# Nanobody variants against the cystatin domain of HSF

The target was the fetuin-A-type cystatin domain of antihemorrhagic factor HSF, from *Protobothrops flavoviridis*: VRGDLECDDKEAKNWADDAVRYINEHKLHGHKQALNVIKNICVVPWNGDLVAVFLELNLLETECHVLDPTPVEKCTVRQQHNHAVEMDCDAKIMFNVETFKRDVFVKCH

The starting binder was a 115-residue nanobody: QLQLVESGGGLVQAGGSMRLSCAASRNIEFYVNGWHRQAPGKQRELVAKIFAGVAKWADSVKGRFTISRDNTKNTVYLQMNSLKVEDTAVYYCAAENSDGDWLYWGQGTQVTVSS

Predicted structure:
């Protein structure tokens, strides 16, 4: 699906939130990232029971450190030189329709 | 807020075919969509589900039923062939989130298979 999705597509946001959770859970240090914009989302069949969900995301650094138990949605966006600190990430979620298990692969720039 | 409306049910003779449709009020592309059924006195059971072209079926309907989805029309279909009396039930369309929660349900459509 191309990039003029309505902001209120709740299930697209749920998929993006899965990727963001993975990113924050796998950071060893630094601050939690919050979802800013879903730049693109695409769902395609894979092999067997798998579906691949591809995401292009723009994230904002928050003031919460990654070990802070505060949920990221309650964290204030961090400002540096009067600008939010942005990060773009590409994510692939390999989702099993039968078992609901997922593997997440992320590359951020 | 997502609304689902089933149509296409009715009376059919055993061995016949019937197609159910489920019209959604908005985009359903990122949900798992499914059909469930409930016969009198029985628990509701999943019949088939589909996500991004990947489909799964209950053993009792494999080879006889086909689920499909048309994202341009926000519509899910259940094609039922070789119908049996035991397929008689109210059929419900539903949408499931990625956590396995069936969040949205239609009102149901009656399918009655006569011998």
């Amino acid at each position: 699906v191309r990039g003029d999705l309505e902001c209120d597509d709740k299930e697209a946001k749920n998929w993006a939130d899965d990727a963001v959770r993975y990113i924050n859970e796998h950071k060893l240090h630094g601050h939690k990232q919050a979802l800013n914009v879903i730049k693109n989302i695409c769902v395609v069949p894979w092999n067997g029971d798998l579906v691949a969900v591809f995401l292009e995301l723009n994230l904002l650094e928050t003031e919460c450190h990654v070990l802070d138990p505060t949920p990221v949605e309650k964290c204030t966006v961090r400002q540096q030189h009067n600008h939010a600190v942005e990060m773009d990430c590409d994510a692939k979620i390999m989702f099993n329709v039968e078992t609901f298990k997922r593997d997440v692969f992320v590359k951020c720039h | 807020q997502l609304q689902l409306v089933e149509s296409g049910g009715g009376l059919v003779q055993a061995g016949g075919s019937m197609r159910l449709s489920c019209a959604a009020s908005r985009n359903i592309e990122f949900y798992v969509n499914g059909w469930h059924r409930q016969a009198p006195g029985k628990q509701r059971e999943l019949v088939a589900k589909i996500f991004a072209g990947v489909a799964k079926w209950a053993d009792s309907v494999k080879g006889r039923f086909t689920i499909s989805r048309d994202n341009t029309k926000n519509t899910v279909y259940l094609q039922m062939n070789s119908l049996k009396v035991e397929d008689t039930a109210v059929y419900y369309c539903a949408a499931e989130n990625s956590d396995g929660d069936w969040l949205y349900w239609g009102q149901g459509t009656q399918v009655t298979v006569s011998s």

On HSF, the site centred on hydrophobic strand residues, including Ile41, Val43, Val51, Val53, Phe95 and Phe100. A helix contributed Glu11, Asn14, Trp15, Asp18 and Arg21, and loops supplied Val97 and the acidic Asp9, Asp49 and Glu98.

Every structure and binding outcome here was computed, with nothing measured at the bench. Numbering runs sequentially along each chain, and edits always refer to the nanobody. Each design was built on the best so far, the incumbent, and compared with it.

## 1. Phe30Met + Lys49Arg

In CDR1, Phe30 lay against target Val1, Asp9, Glu11, Ala12, Ile41 and Val43. In CDR2, Lys49 hydrogen-bonded to the backbone of target Val97. Introduced together, these edits were a setback for predicted binding.

Arg49 added a bond to the backbone of target Glu98, but Met30 kept only Glu11, Ile41 and Val43 and lost its backbone bond to target Trp15. Methionine probably filled the ring's space poorly, though either edit could have been responsible.

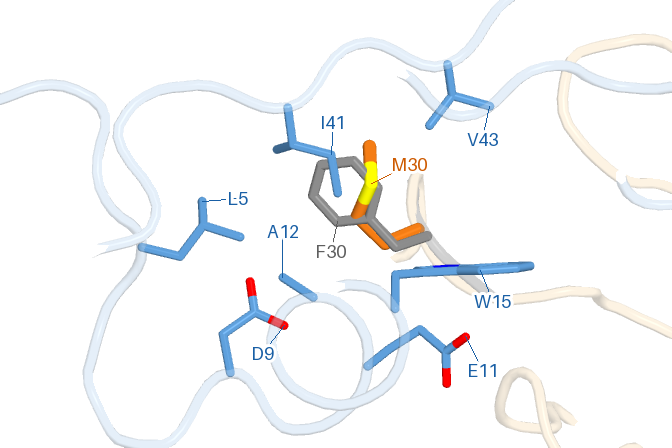
Phe30Met, with the old side chain gray, the new one orange and target residues, including Glu11, Trp15, Ile41 and Val43, blue. Only one of the repeated predictions is pictured each time, with dashes for its possible hydrogen bonds; the text follows the consensus of the predictions, so the two can differ.

## 2. Phe51Leu + Asn97Asp + Ser98Asn

Phe51 of CDR2 covered target Trp15, Val43, Val51, Val53, Phe95 and Val97. In CDR3, Asn97 only grazed HSF, while Ser98 made backbone hydrogen bonds to target Glu11 and Arg102. In short, the prediction was far worse.

No reliable pose emerged, so there were no new contacts from which to apportion blame.

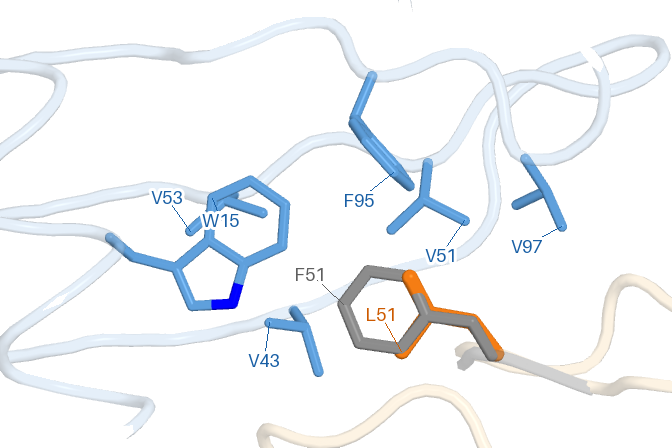
Phe51Leu overlaid on the incumbent's pose, among target Trp15, Val51 and Phe95.

## 3. Arg26Phe + Tyr31Trp + Gly100Asp

Arg26 formed a salt bridge with target Asp8, Tyr31 rested on target Glu11, and Gly100 brushed target Phe100. Following these edits, the nanobody was expected to bind more weakly.

It adopted a different pose, in which neither new CDR1 aromatic found a steady partner and Asp100 hardly reached target Thr99. The rearrangement obscured each edit's part.

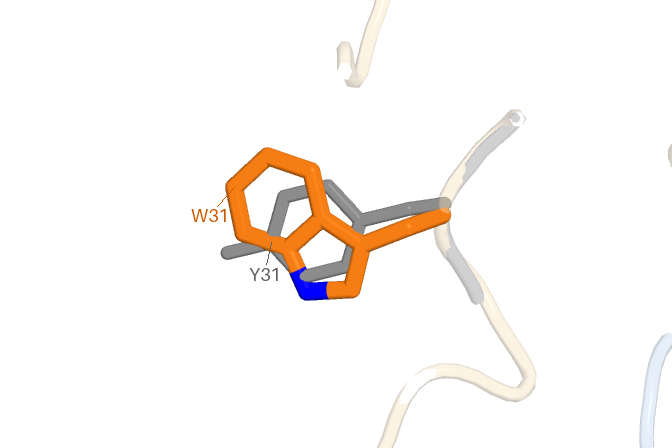
Tyr31Trp, with the old binder overlaid on the new pose and no target residue near enough to draw.

## 4. Ala52Trp + Lys56Tyr

In CDR2, Ala52 sat against target Val43, Val44 and Val51, and Lys56 formed salt bridges with target Asp49 and Glu98. This pair was a large setback for modelled binding.

The nanobody could not be placed with confidence. Tryptophan may have been too bulky so close to the strands, and tyrosine could not supply lysine's charge.

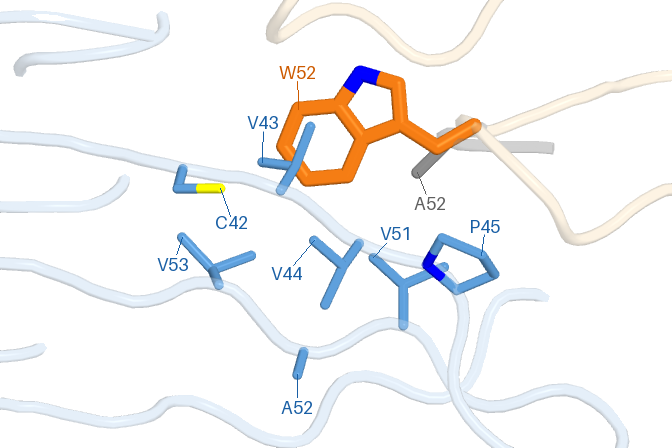
Ala52Trp superimposed on the incumbent's pose, beside target Val43, Val44, Pro45 and Val51.

## 5. Phe30Tyr + Lys49Tyr + Val54Ile

Phe30 lay between HSF's helix and strands, Lys49 bonded to target Val97, and Val54 touched target Pro45, Asp49, Val51 and Val97. I would sum up the prediction as much worse.

Again there was no dependable pose. All three edits added bulk at existing contacts, so crowding was a plausible cause.

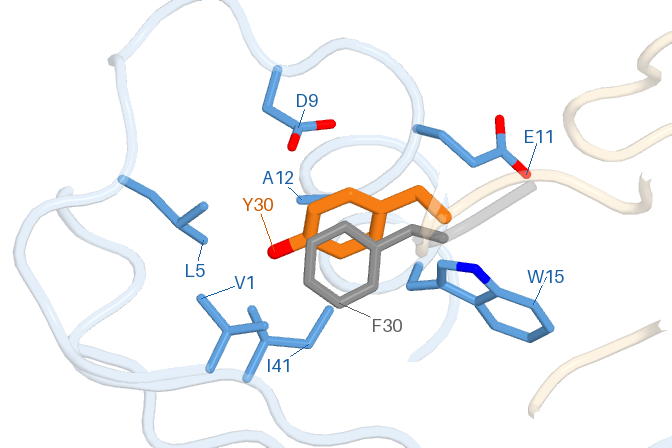
Phe30Tyr laid onto the incumbent's pose, near target Asp9, Ala12, Trp15 and Ile41.

## 6. Trp57Tyr + Ser98Arg

Trp57 in CDR2 had no stable contact with HSF. Ser98, besides its backbone bonds, touched only target Trp15. With these edits, the nanobody was predicted to bind more strongly, and this design became the incumbent.

Arg98 kept those contacts, bonded to the backbone of target Asn14 and formed a salt bridge with target Asp18, despite HSF's positive Arg21 and Arg102 nearby. Binder Asp99 also paired with target Arg102. As Tyr57 remained out of contact, arginine's reach along the helix was the likelier explanation, though it was not tested alone.

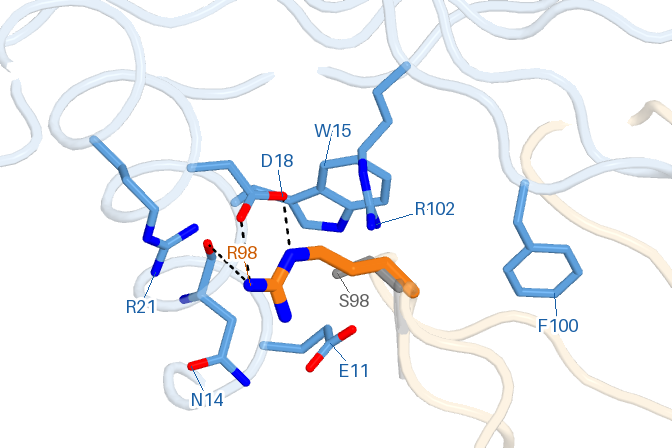
Ser98Arg with target Asn14, Trp15, Asp18, Arg21 and Arg102.

## 7. Arg98Tyr + Gly100Tyr

Arg98 now spanned target Asn14, Trp15 and Asp18, while Gly100 skimmed target Phe100. Placed in CDR3, the two tyrosines set predicted binding back.

Tyr98 hydrogen-bonded to target Asp18 but lost the Asn14 contact and the backbone bonds to Glu11 and Arg102. Tyr100 gained contacts with target Thr99 and Phe100. Those apparently did not make up for the loop's lost anchoring.

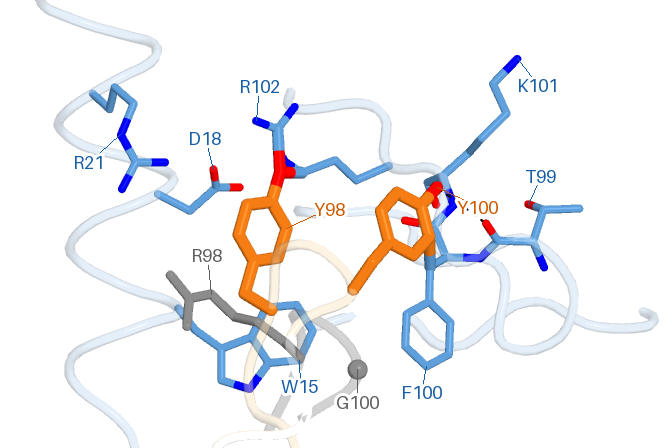
Arg98Tyr + Gly100Tyr with target Trp15, Asp18, Thr99, Phe100 and Arg102.

## 8. Glu29Lys + Glu96Ala

Glu29 in CDR1 leaned on target Val43, and Glu96 in CDR3 on target Phe100. In a word, the prediction was better, and both edits were carried forward.

Lys29 and Ala96 kept the same partners. Binder Val32 and Lys49 now also reached target Phe100, and Lys49 bonded to the backbone of target Glu98. Removing a carboxylate beside that ring may have let neighbours close in, although a less negative binder might also have suited this acidic site.

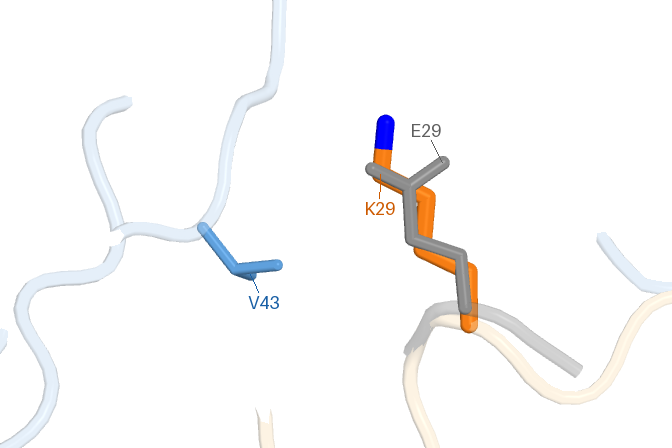
Glu29Lys beside target Val43.

## 9. Arg26Ser + Lys56Thr

Arg26 had no lasting contact in this incumbent, whereas Lys56 still bridged target Asp49 and Glu98. The edits were about neutral for computed binding and were not kept.

Ser26 stayed free, and Thr56 touched target Val97 and hydrogen-bonded to Glu98. Binder Lys29 and Lys49 gained salt bridges to target Glu6 and Glu98, respectively, perhaps offsetting those lost.

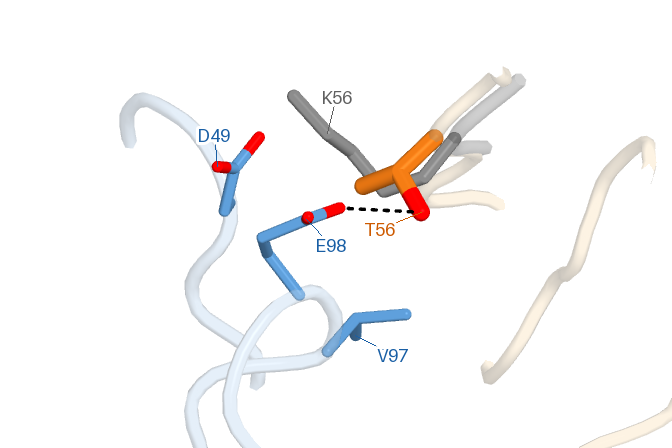
Lys56Thr with target Asp49, Val97 and Glu98.

## 10. Val32Phe + Arg98Ser

Val32 of CDR1 nestled against target Phe95 and Phe100, and Arg98 lay along HSF's helix. After these edits, modelled binding was far weaker.

Ser98 no longer reached target Asn14 or Asp18. Phe32 added target Val97, but binder Phe30 and Lys49 lost their respective bonds to target Trp15 and Glu98. The larger ring may have displaced its neighbours just as CDR3 lost its reach.

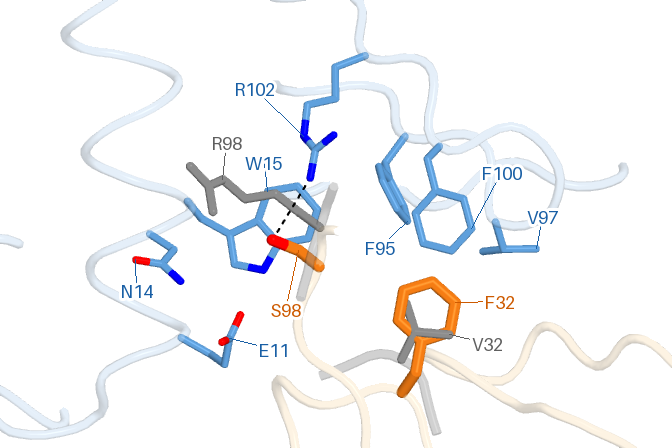
Val32Phe + Arg98Ser with target Asn14, Trp15, Phe95, Phe100 and Arg102.

## 11. Asn27Lys + Arg98Gln

Asn27 in CDR1 had no steady partner here, and Arg98 held its salt bridge to target Asp18. My word for this prediction would be neutral, and the incumbent stood.

Gln98 still lay against target Asn14, Trp15, Asp18 and Arg102, with a hydrogen bond replacing the salt bridge. A long, flexible polar side chain may therefore be enough, although Lys27's new salt bridge to target Glu6 could have masked a cost.

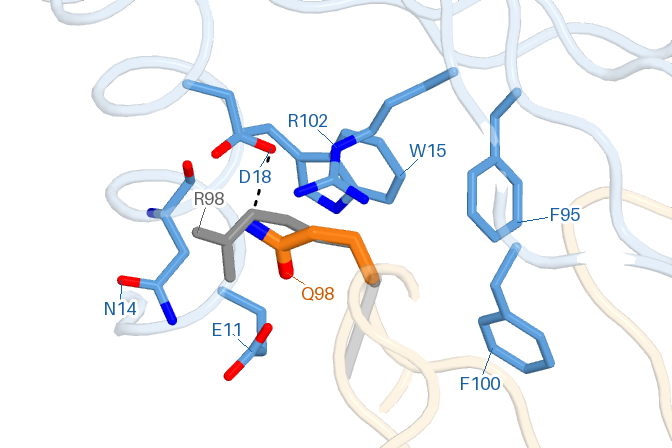
Arg98Gln with target Asn14, Trp15, Asp18 and Arg102.

## 12. Phe51Leu + Asp99Ser

Phe51 occupied the site's hydrophobic centre, and Asp99 paired with target Arg102. Following these edits, the nanobody was predicted to bind about as strongly as before, and neither was retained.

Leu51 touched target Val43, Val51 and Phe95, giving up Trp15, Val53 and Val97, while Ser99 scarcely met HSF. Leucine's tolerance here suggested that the CDR3 edits contributed to design 2's result, though the background differed.

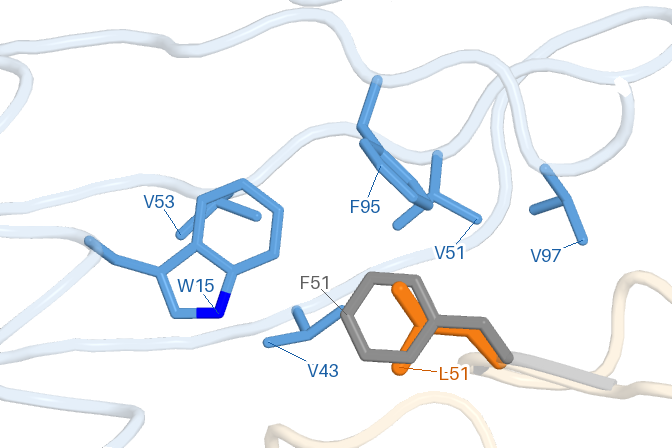
Phe51Leu among target Trp15, Val43, Val51, Val53, Phe95 and Val97.

## 13. Ala52Met + Arg98Tyr

Ala52 abutted target Val43 and Val51, and Arg98 made backbone bonds to target Glu11 and Arg102. Together, the edits were a major setback for predicted binding.

Met52 extended to target Glu6. Tyr98 stayed on the helix and bonded to target Arg21, but lost the Asp18 salt bridge and the Glu11 bond. A rigid ring at 98 and extra bulk at 52 were both plausible liabilities.

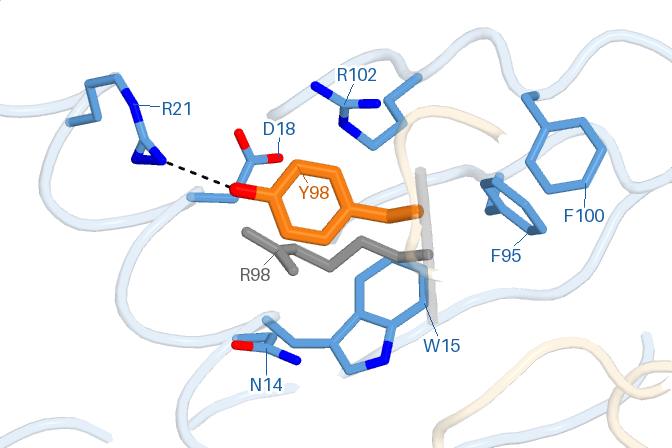
Arg98Tyr with target Asn14, Trp15, Asp18, Arg21 and Arg102.

## 14. Lys29Glu + Gly53Glu + Asp99Asn

Lys29 touched target Val43, Gly53 in CDR2 had no regular partner, and Asp99 formed a salt bridge with target Arg102. The computed verdict, in a word, was better, making this the incumbent.

Asn99 hydrogen-bonded to target Arg102, while Glu29 and Glu53 only grazed target Val1 and Pro45, respectively. Binder Lys56 lost its salt bridge to target Glu98. These contacts did not explain the gain, but the return to Glu29 hinted that Glu96Ala had been the useful edit in design 8.

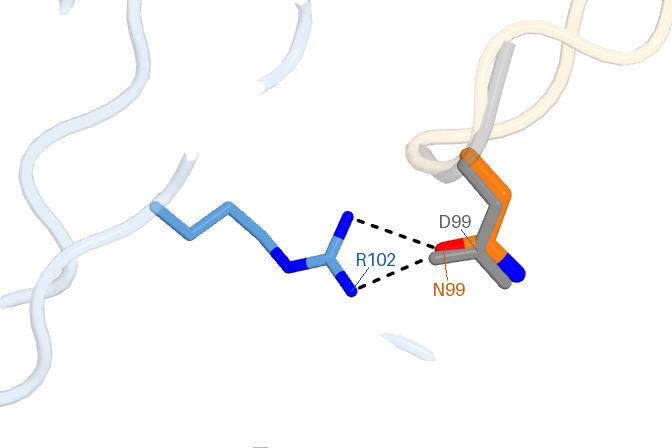
Asp99Asn beside target Arg102.

## 15. Glu29Phe + Val32Ile

Glu29 sat at the rim near target Val1, and Val32 against target Phe95 and Phe100. Introduced into CDR1, these edits set modelled binding back sharply.

Phe29 reached target Val43 and Ile32 kept valine's partners, while binder Arg98 lost its bond to target Asn14. Such modest changes hardly accounted for the drop, although this and design 10 both hinted at little spare room at position 32.

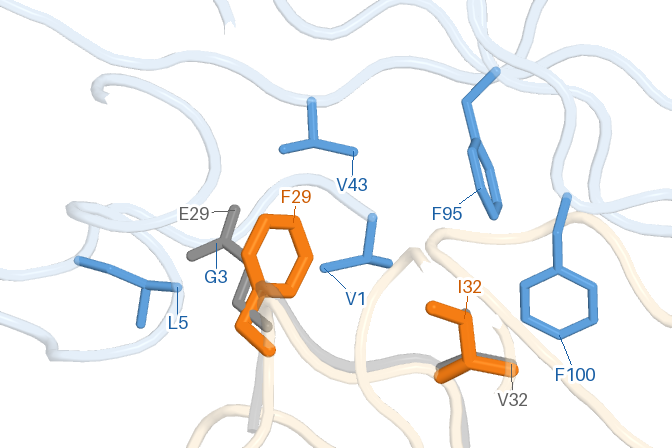
Glu29Phe + Val32Ile with target Val1, Val43, Phe95 and Phe100.

## 16. Ala52Met + Gly100Val

Ala52 rested on target Val51, and Gly100 lightly touched target Phe100. Put briefly, the prediction was far worse.

Met52 added target Val43 and Val100 remained marginal, but the pose shifted. Binder Phe30 and Arg98 lost their respective backbone bonds to target Trp15 and Glu11, and binder Phe51 left target Val53. Enlarging one or both small residues probably unseated the nanobody.

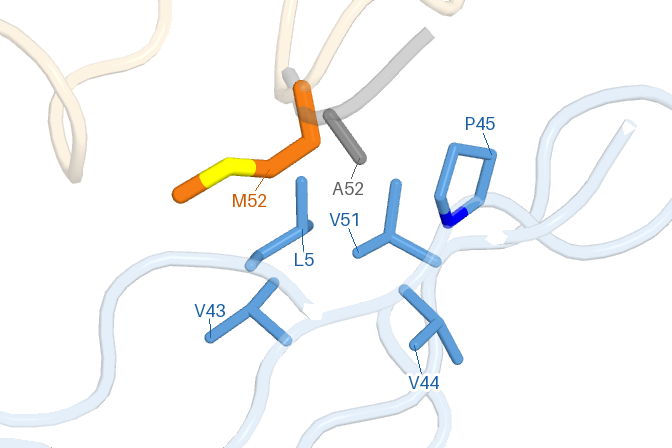
Ala52Met with target Val43, Val44, Pro45 and Val51.

## 17. Phe30Gly + Lys49Arg

Phe30 still filled its place between helix and strands, and Lys49 bonded to the backbones of target Val97 and Glu98. After these edits, the nanobody was expected to bind much more weakly.

Gly30 merely brushed target Leu5 and Glu11, while Arg49 traded the bond to Glu98's backbone for a salt bridge. Design 1, with the same arginine but methionine at 30, had suffered less, pointing to the missing side chain as the likely main cost.

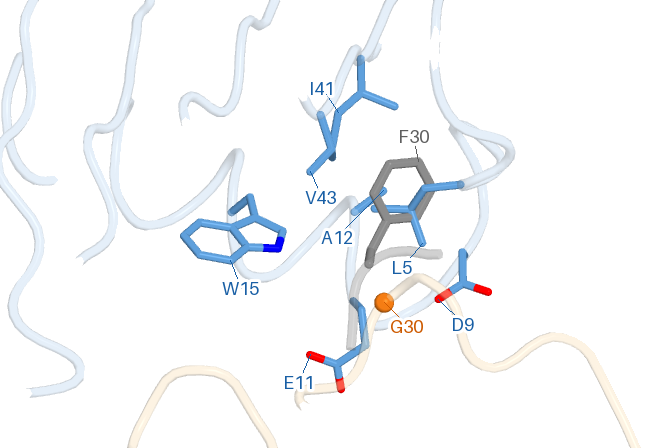
Phe30Gly with target Leu5, Glu11, Trp15, Ile41 and Val43.

## 18. Phe30Ile + Tyr31Lys + Asn99Phe

Phe30 reached across to target Ile41 and Val43, Tyr31 lay on target Glu11, and Asn99 bonded to target Arg102. The combination was a large setback for computed binding.

Ile30 held on to the helix but lost the strand, and Phe99 touched target Arg102 without a hydrogen bond. Those losses seemingly outweighed new salt bridges from binder Lys31 and Lys56 to target Asp8 and Glu98, respectively.

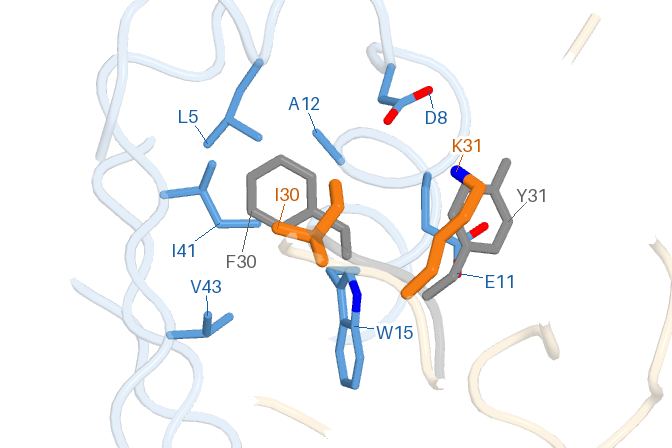
Phe30Ile + Tyr31Lys with target Asp8, Glu11, Trp15, Ile41 and Val43.

## The best design and what HSF wants from a binder

Design 14 was the best overall, with a confidently modelled interface and far better predicted binding than the start, from which it differed by Gly53Glu + Trp57Tyr + Glu96Ala + Ser98Arg + Asp99Asn.

Its sequence was: QLQLVESGGGLVQAGGSMRLSCAASRNIEFYVNGWHRQAPGKQRELVAKIFAEVAKYADSVKGRFTISRDNTKNTVYLQMNSLKVEDTAVYYCAAANRNGDWLYWGQGTQVTVSS

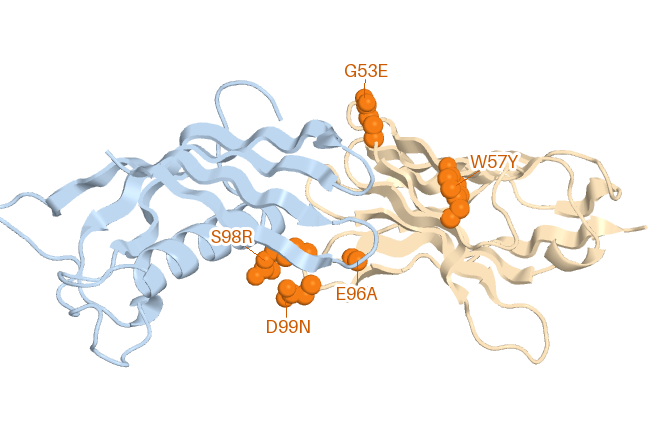
The final complex, with HSF pale blue, the nanobody pale orange and side chains differing from the start as orange spheres.

The predictions favored a closely fitted hydrophobic centre. Binder Phe30 spanned HSF's helix and strands, and every design replacing it fared worse. Phe51 and Val54 covered the valine-rich surface, with leucine tolerated at 51 in one setting. Compact residues were preferred at Val32, Ala52 and Gly100, and probably Ala96.

Around that centre, they favored flexible polar side chains: Lys49 for the backbone of target Val97 and Glu98, and arginine, or possibly glutamine, at 98 for target Asn14, Trp15 and Asp18. Binder positions 56 and 99 could do without a charge.

Since edits always came in groups, these preferences remain inferences. The predictions argued against shrinking Phe30, putting tyrosine at 30 or 98, or adding bulk at 32, 52 or 100, even when the design gained contacts elsewhere.